Q: A phenylalanine sits amid a run of hydrophobic residues on one strand of our target, the PKD domain of human polycystin-1.

The target sequence is: RGLSVDMSLAVEQGAPVVVSAAVQTGDNITWTFDMGDGTVLSGPEATVEHVYLRAQNCTVTVGAASPAGHLARSLHVLVFVLEVLR

The starting minibinder is: SMRVELEIEVDEEGNLLIIYSKRGGLTEEEAVDTIARAARIFLGPDAFPDEVYRQAARAILARIIRDLRDNEEGVLRVRMPRAGVSEEDAQ

Computed backbone of the complex, before any changes:
Amino acid sequence: RGLSVDMSLAVEQGAPVVVSAAVQTGDNITWTFDMGDGTVLSGPEATVEHVYLRAQNCTVTVGAASPAGHLARSLHVLVFVLEVLR
Amino acid sequence: SMRVELEIEVDEEGNLLIIYSKRGGLTEEEAVDTIARAARIFLGPDAFPDEVYRQAARAILARIIRDLRDNEEGVLRVRMPRAGVSEEDAQ
Repeated sequence: RGLSVDMSLAVEQGAPVVVSAAVQTGDNITWTFDMGDGTVLSGPEATVEHVYLRAQNCTVTVGAASPAGHLARSLHVLVFVLEVLR
Repeated sequence: SMRVELEIEVDEEGNLLIIYSKRGGLTEEEAVDTIARAARIFLGPDAFPDEVYRQAARAILARIIRDLRDNEEGVLRVRMPRAGVSEEDAQ
């Protein structure tokens, strides 16, 4: 595919998560990060930081668009809450 | 390396409860395996790729180990969304 995406697939609610992406070849990339919770980020940056506000099952989709074409990849992400009981 | 004892249950609200202590014989990798299997059973084997269960188990164990720095034992509640159930209020 030539598109790689790096992020934690199991993320604690309220904790920052970083999503990084890259393509093997190409320039002039417009990146799109659909975080699966209603947030969609788009721009020239291949890295975004996000915070999930609810425990949920998300499909995260990252797209890379250029004059030469378009690539996309989806990931399944679990957002959970941890609480030590005392 | 630290060894732990784990007992994993589901509470009345459908959360995982993990009862842990320093008194057991599980290595960290064995503990990750145990937690990942429980998460997979709880969420369903088709809800996520296998890597997700292992990453969740590592995060859960990291929190347990952090708590055991100051405590001999404890209970961790893990709230996770159930796959295939998006409960809008049932009409």

How do they meet?

A: Every structure and binding outcome here is a computational prediction, not an assay result. The binder's third strand pairs with the backbone of target Val81, Glu83 and Leu85, while its second helix covers target Leu78, Phe80, Leu82 and Val84. Edits are always to the binder, and each mutant is built on and compared with the incumbent, the best design so far.

Q: The first mutant has leucine in place of Ala59, a helix residue touching target Phe80, and phenylalanine in place of Val78, a strand residue touching target Leu82. Does predicted recognition improve?

A: No, it worsens, so the starting design stays. Both contacts persist and the new ring reaches target Phe80, but binder Arg63 and Leu76 lose target Leu82. The added bulk may crowd its neighbours.

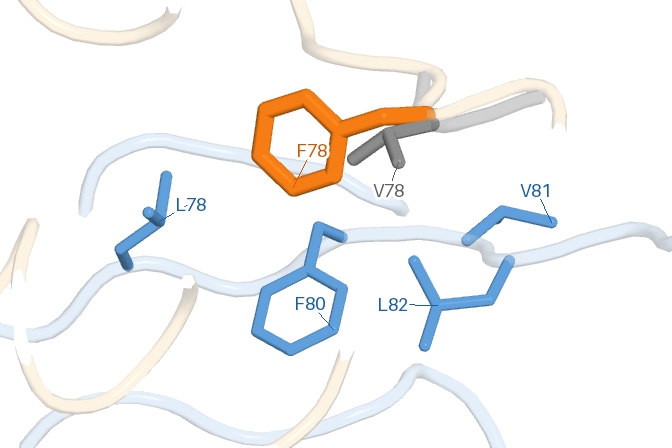
Phenylalanine (orange) in place of Val78 (gray), with target Leu78, Phe80, Val81 and Leu82 (blue). Dashes in these pictures mark polar contacts in a single prediction; only those that persist from model to model count as bonds in the text.

Q: Take isoleucine in place of Val75, paired with target Leu85; leucine in place of Pro81, a loop residue against target Ala55, Gln56 and Leu78; and alanine in place of Glu87, which has no steady contact. Is this predicted to improve on the incumbent?

A: Yes, an improvement, and all three carry forward. Ile75 keeps the pairing, while Leu81 touches target Gln56 and hydrogen-bonds through its backbone to target Asn57. Replacing proline frees a backbone amide, which may help, though no edit is isolated.

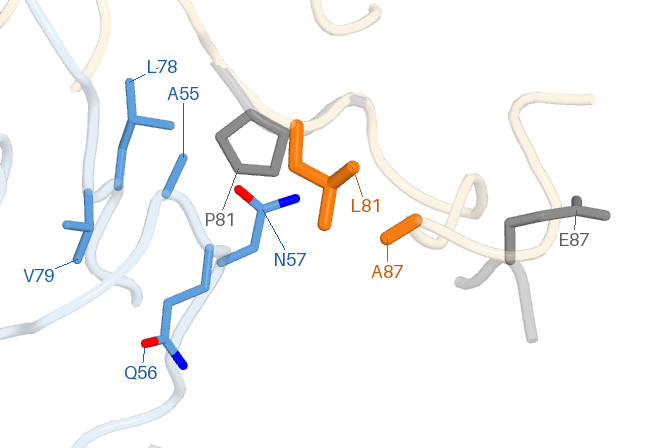
Leucine in place of Pro81 and alanine in place of Glu87, with target Ala55, Gln56 and Asn57.

Q: Characterise the outcome of asparagine in place of Gly14, arginine in place of Thr34, glutamate in place of Ile41 and isoleucine in place of Ala59. Only Ala59 steadily touches the target, at Phe80.

A: Slightly improved binding is predicted, making this the incumbent. Binder Ile59 and Ala56 both meet target Phe80, so fuller cover of that ring may explain it. The other edited residues stay off the interface.

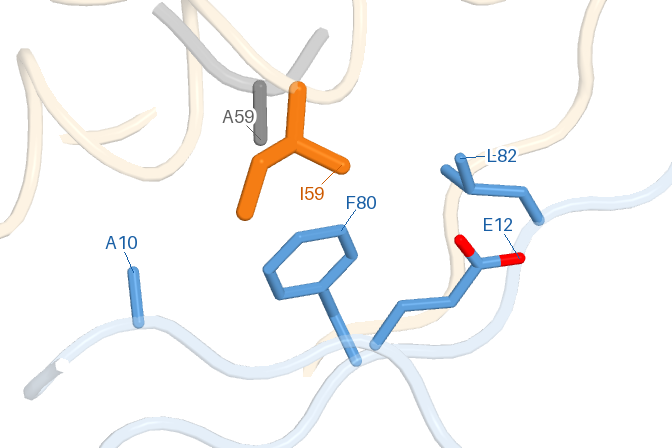
Isoleucine in place of Ala59, with target Phe80 and Leu82.

Q: Consider valine in place of Leu43, which touches target Leu78; tyrosine in place of Val52, against target Leu9 and Leu78; and, on the pairing strand, lysine in place of Ile75 and methionine in place of Arg79. Is affinity expected to increase?

A: No change is expected, and the incumbent stays. Tyr52 trades target Leu78 for packing and a hydrogen bond at target His76, and Val43 loses contact. Strand pairing survives, presumably because it uses backbone atoms.

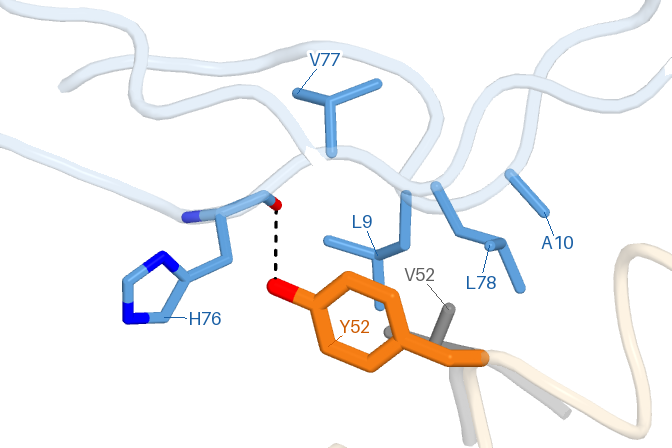
Tyrosine in place of Val52, with target Leu9, His76 and Leu78.

Q: Combine valine in place of Leu43, beside target Leu78, with leucine in place of Ile59, on target Phe80. Is the modelled effect on affinity enhancing, neutral or detrimental?

A: Enhancing, and both are kept. Val43 only grazes the target, binder Tyr53 reaches target Leu78, and binder Val78 joins Leu59 on target Phe80. Leucine generally suits a helix better than isoleucine does, which may contribute.

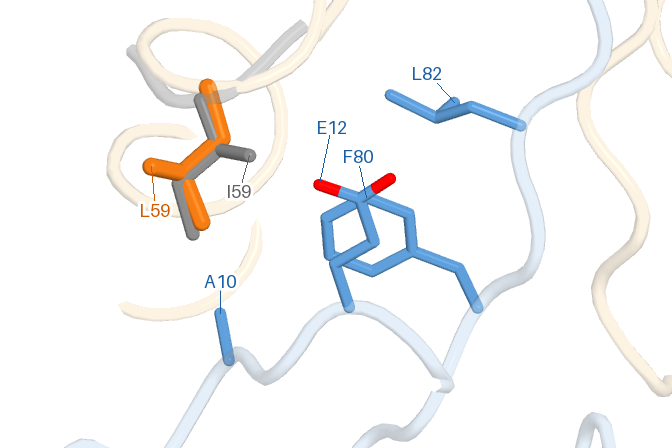
Leucine in place of Ile59, with target Phe80 and Leu82.

Q: Next is glutamate in place of Arg37, off the interface, and valine in place of Ile75, against target Leu85. Might this mutant be expected to bind more poorly?

A: No, predicted binding is similar, and neither edit is kept. Val75 makes the same contacts, suggesting that isoleucine's extra carbon matters little.

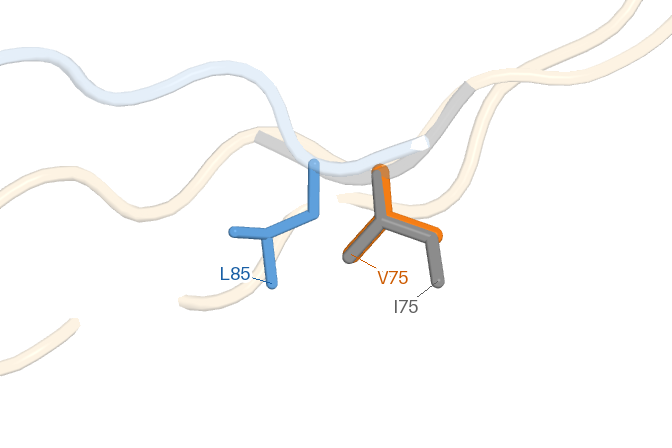
Valine in place of Ile75, with target Leu85.

Q: Binder Met80 rests on target Phe80, and binder Ala83 brushes target Asn57. Do tyrosine in place of Met80 and tyrosine in place of Ala83 improve computed recognition?

A: No, it worsens greatly, and both are dropped. Tyr80 touches target Leu78 and Phe80, Tyr83 finds no steady partner, and binder Leu81 loses its hydrogen bond to target Asn57. One or both rigid rings may displace that loop.

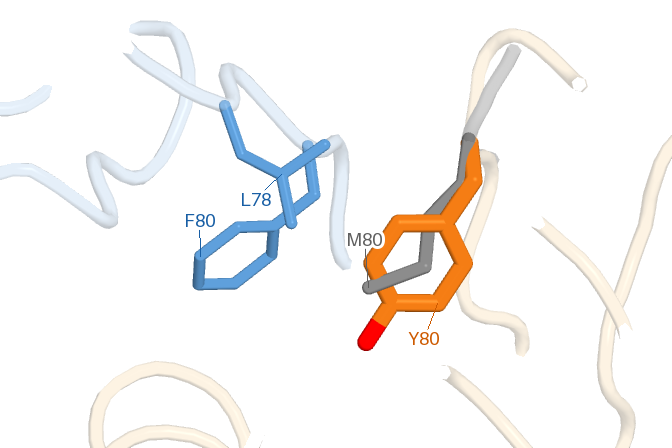
Tyrosine in place of Met80, with target Leu78 and Phe80.

Q: What about tyrosine in place of Ser21, on the second strand, and glutamate in place of Asp70, on the second helix? Neither old residue has a steady contact. Is an improvement predicted?

A: Yes, a slight one, and both carry forward. Tyr21 just skims target Val84 and Arg86 while Glu70 stays clear, so the contacts offer little explanation.

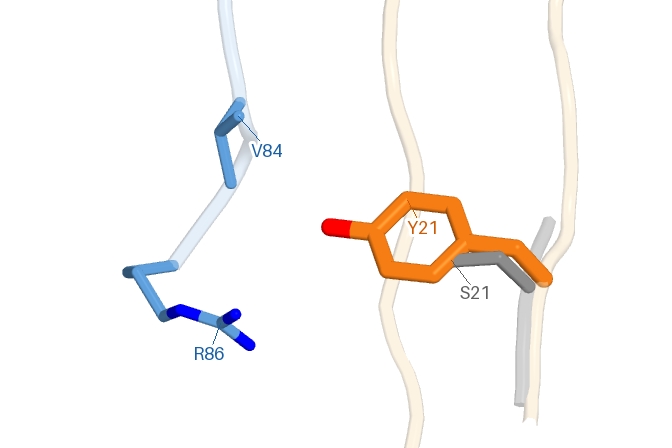
Tyrosine in place of Ser21, with target Val84 and Arg86.

Q: Characterise the outcome of arginine in place of Leu76, which lies against target Leu82, Glu83 and Val84, with tryptophan in place of Ala87, now against target Arg54 and Gln56.

A: Severely impaired binding is predicted, so the incumbent stands. Arg76 hydrogen-bonds to the backbone of target Glu83 but leaves target Val84, and Trp87 keeps only target Arg54. Binder Asp67 loses its salt bridge to target Arg86. A charge probably fits badly in this hydrophobic patch, though tryptophan may share the blame.

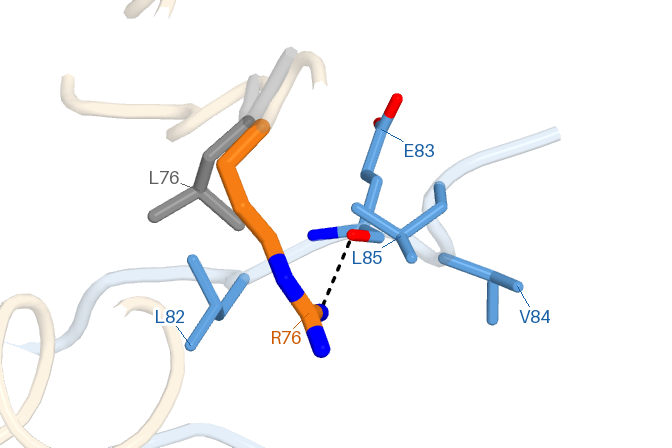
Arginine in place of Leu76, with target Leu82 through Leu85.

Q: Take isoleucine in place of Val52, on target Leu9 and Leu78; leucine in place of Gln55, grazing target Leu9 and Ala10; tyrosine in place of Leu59, on target Phe80; and glutamine in place of Ala83, grazing target Asn57. Is affinity expected to increase?

A: No, a decrease is expected, and none is kept. Leu55 settles against target Ala10 and the others keep their partners. The contacts don't explain the loss, though the helix face may be overfilled.

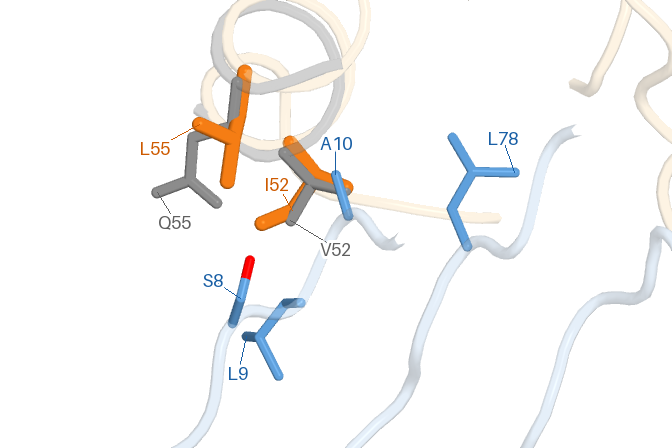
Isoleucine in place of Val52 and leucine in place of Gln55, with target Leu9, Ala10 and Leu78.

Q: Around target Leu9 again, put tryptophan in place of Val52 and tyrosine in place of Gln55. Add leucine in place of Ala47, brushing target His76, and arginine in place of Ala87, on target Arg54 and Gln56. How would you classify the predicted effect on affinity?

A: Strongly detrimental, so the incumbent stays. Tyr55 hydrogen-bonds to target Ser8 and Trp52 reaches target His76, but binder positions 52 and 53 lose target Leu78, and binder Leu81 loses its bond to target Asn57. The large rings may prop the helix away.

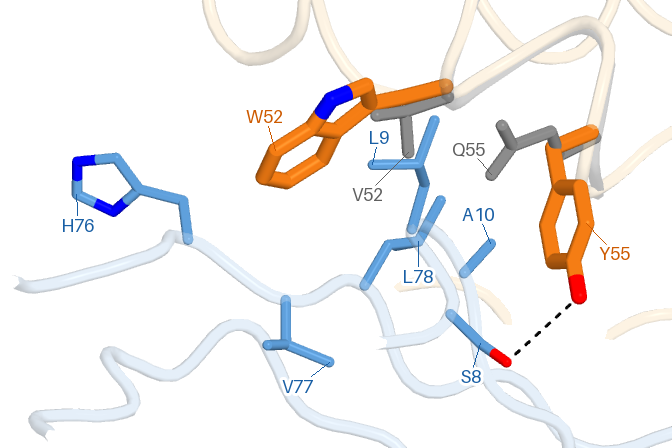
Tryptophan in place of Val52 and tyrosine in place of Gln55, with target Ser8, Leu9, His76 and Leu78.

Q: Consider glutamine in place of Tyr21 and glutamate in place of Asn71, both near target Arg86; isoleucine in place of Phe48, which spans target Asn57, His76, Val77 and Leu78; and tyrosine in place of Arg77, paired with target Glu83. Might binding be poorer?

A: Yes, much poorer binding is expected, and all are dropped. Tyr77 adds a hydrogen bond to the backbone of target Arg86, but Ile48 reaches only target Asn57, Gln21 and Glu71 lack contacts, and the salt bridges to target Glu12 and Arg86 disappear. Losing the broad Phe48 ring is one plausible cause.

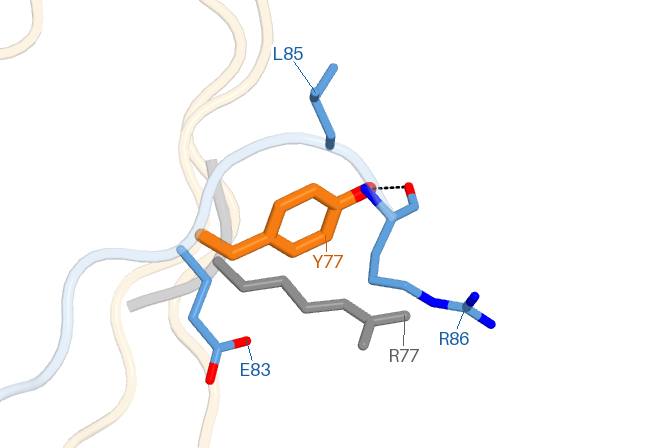
Tyrosine in place of Arg77, with target Glu83, Leu85 and Arg86.

Q: Binder Arg63 forms that bridge to target Glu12 and touches target Leu82 and Val84. Does valine in place of Arg63, with tryptophan in place of Asn71, beside target Arg86, improve modelled recognition?

A: No, it is essentially unaffected, and the incumbent remains. Val63 keeps only target Leu82, which binder Ile60 now also touches, and Trp71 stays on target Arg86. The bridge seems dispensable, unless new packing compensates.

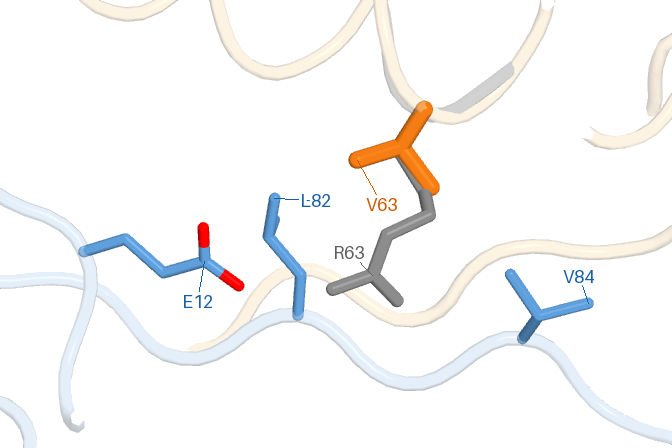
Valine in place of Arg63, with target Glu12, Leu82 and Val84.

Q: Take glutamine in place of Tyr21 and aspartate in place of Asn71, both near target Arg86, plus valine in place of Leu76 and isoleucine in place of Arg77, which together cover target Leu82 through Leu85. Is an improvement predicted?

A: No, a large step backward, and none is kept. Ile77 preserves the pairing, but Val76 loses target Glu83, Gln21 and Asp71 lack contacts, and binder Asp67 loses its bridge to target Arg86. Shorter side chains may loosen this end of the interface.

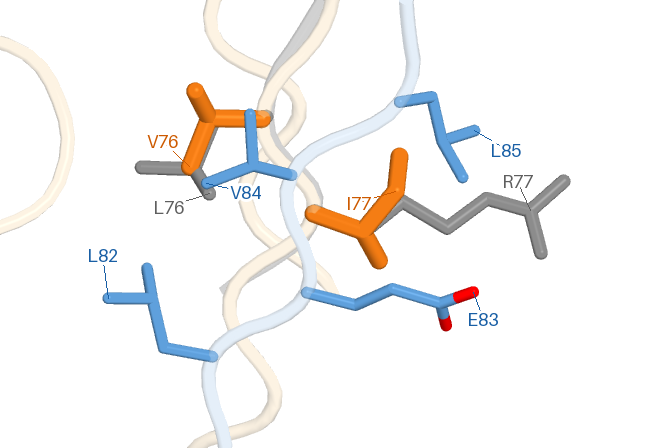
Isoleucine in place of Arg77 and valine in place of Leu76, with target Leu82 through Leu85.

Q: Which design is best overall?

A: The incumbent, which differs from the start by Asn14, Tyr21, Arg34, Glu41, Val43, Leu59, Glu70, Ile75, Leu81 and Ala87. It is predicted to bind far better than the start, with a confidently modelled interface.

Its sequence is: SMRVELEIEVDEENNLLIIYYKRGGLTEEEAVDRIARAAREFVGPDAFPDEVYRQAARLILARIIRDLRENEEGILRVRMLRAGVSAEDAQ

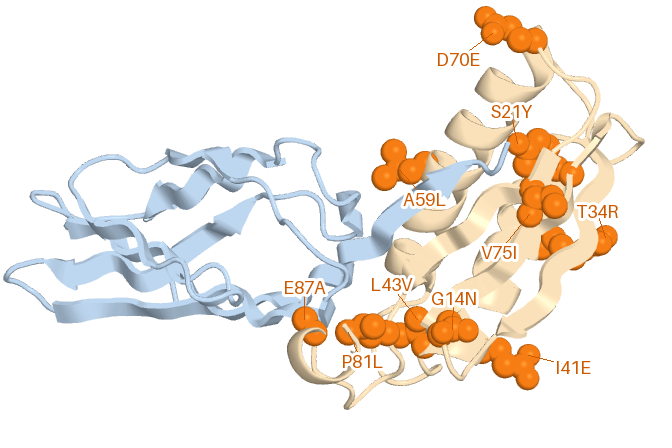
The final complex, with the target pale blue, the binder pale orange and side chains that differ from the start as orange spheres.

Q: What does this target want from a binder?

A: The predictions favor backbone pairing from binder positions 75, 77 and 79 to target Leu85, Glu83 and Val81, with some side-chain freedom at 75 and 79. Alongside, they favor moderately sized hydrophobic residues: binder Val52 on target Leu9 and Leu78, binder Leu59 and Met80 on target Phe80, and binder Leu76 and Val78 on target Leu82. Aromatic rings fit at binder Phe48 and Tyr53, around target Leu78.

At the edges, they favor a backbone hydrogen bond from binder Leu81 to target Asn57 and an acidic residue at binder position 67 facing target Arg86. Because the edits come in groups, individual blame is uncertain, but the predictions disfavor mutants that charge or shorten binder position 76, remove the ring at 48, or crowd rings into 59, 78, 80, or 52 and 55 together.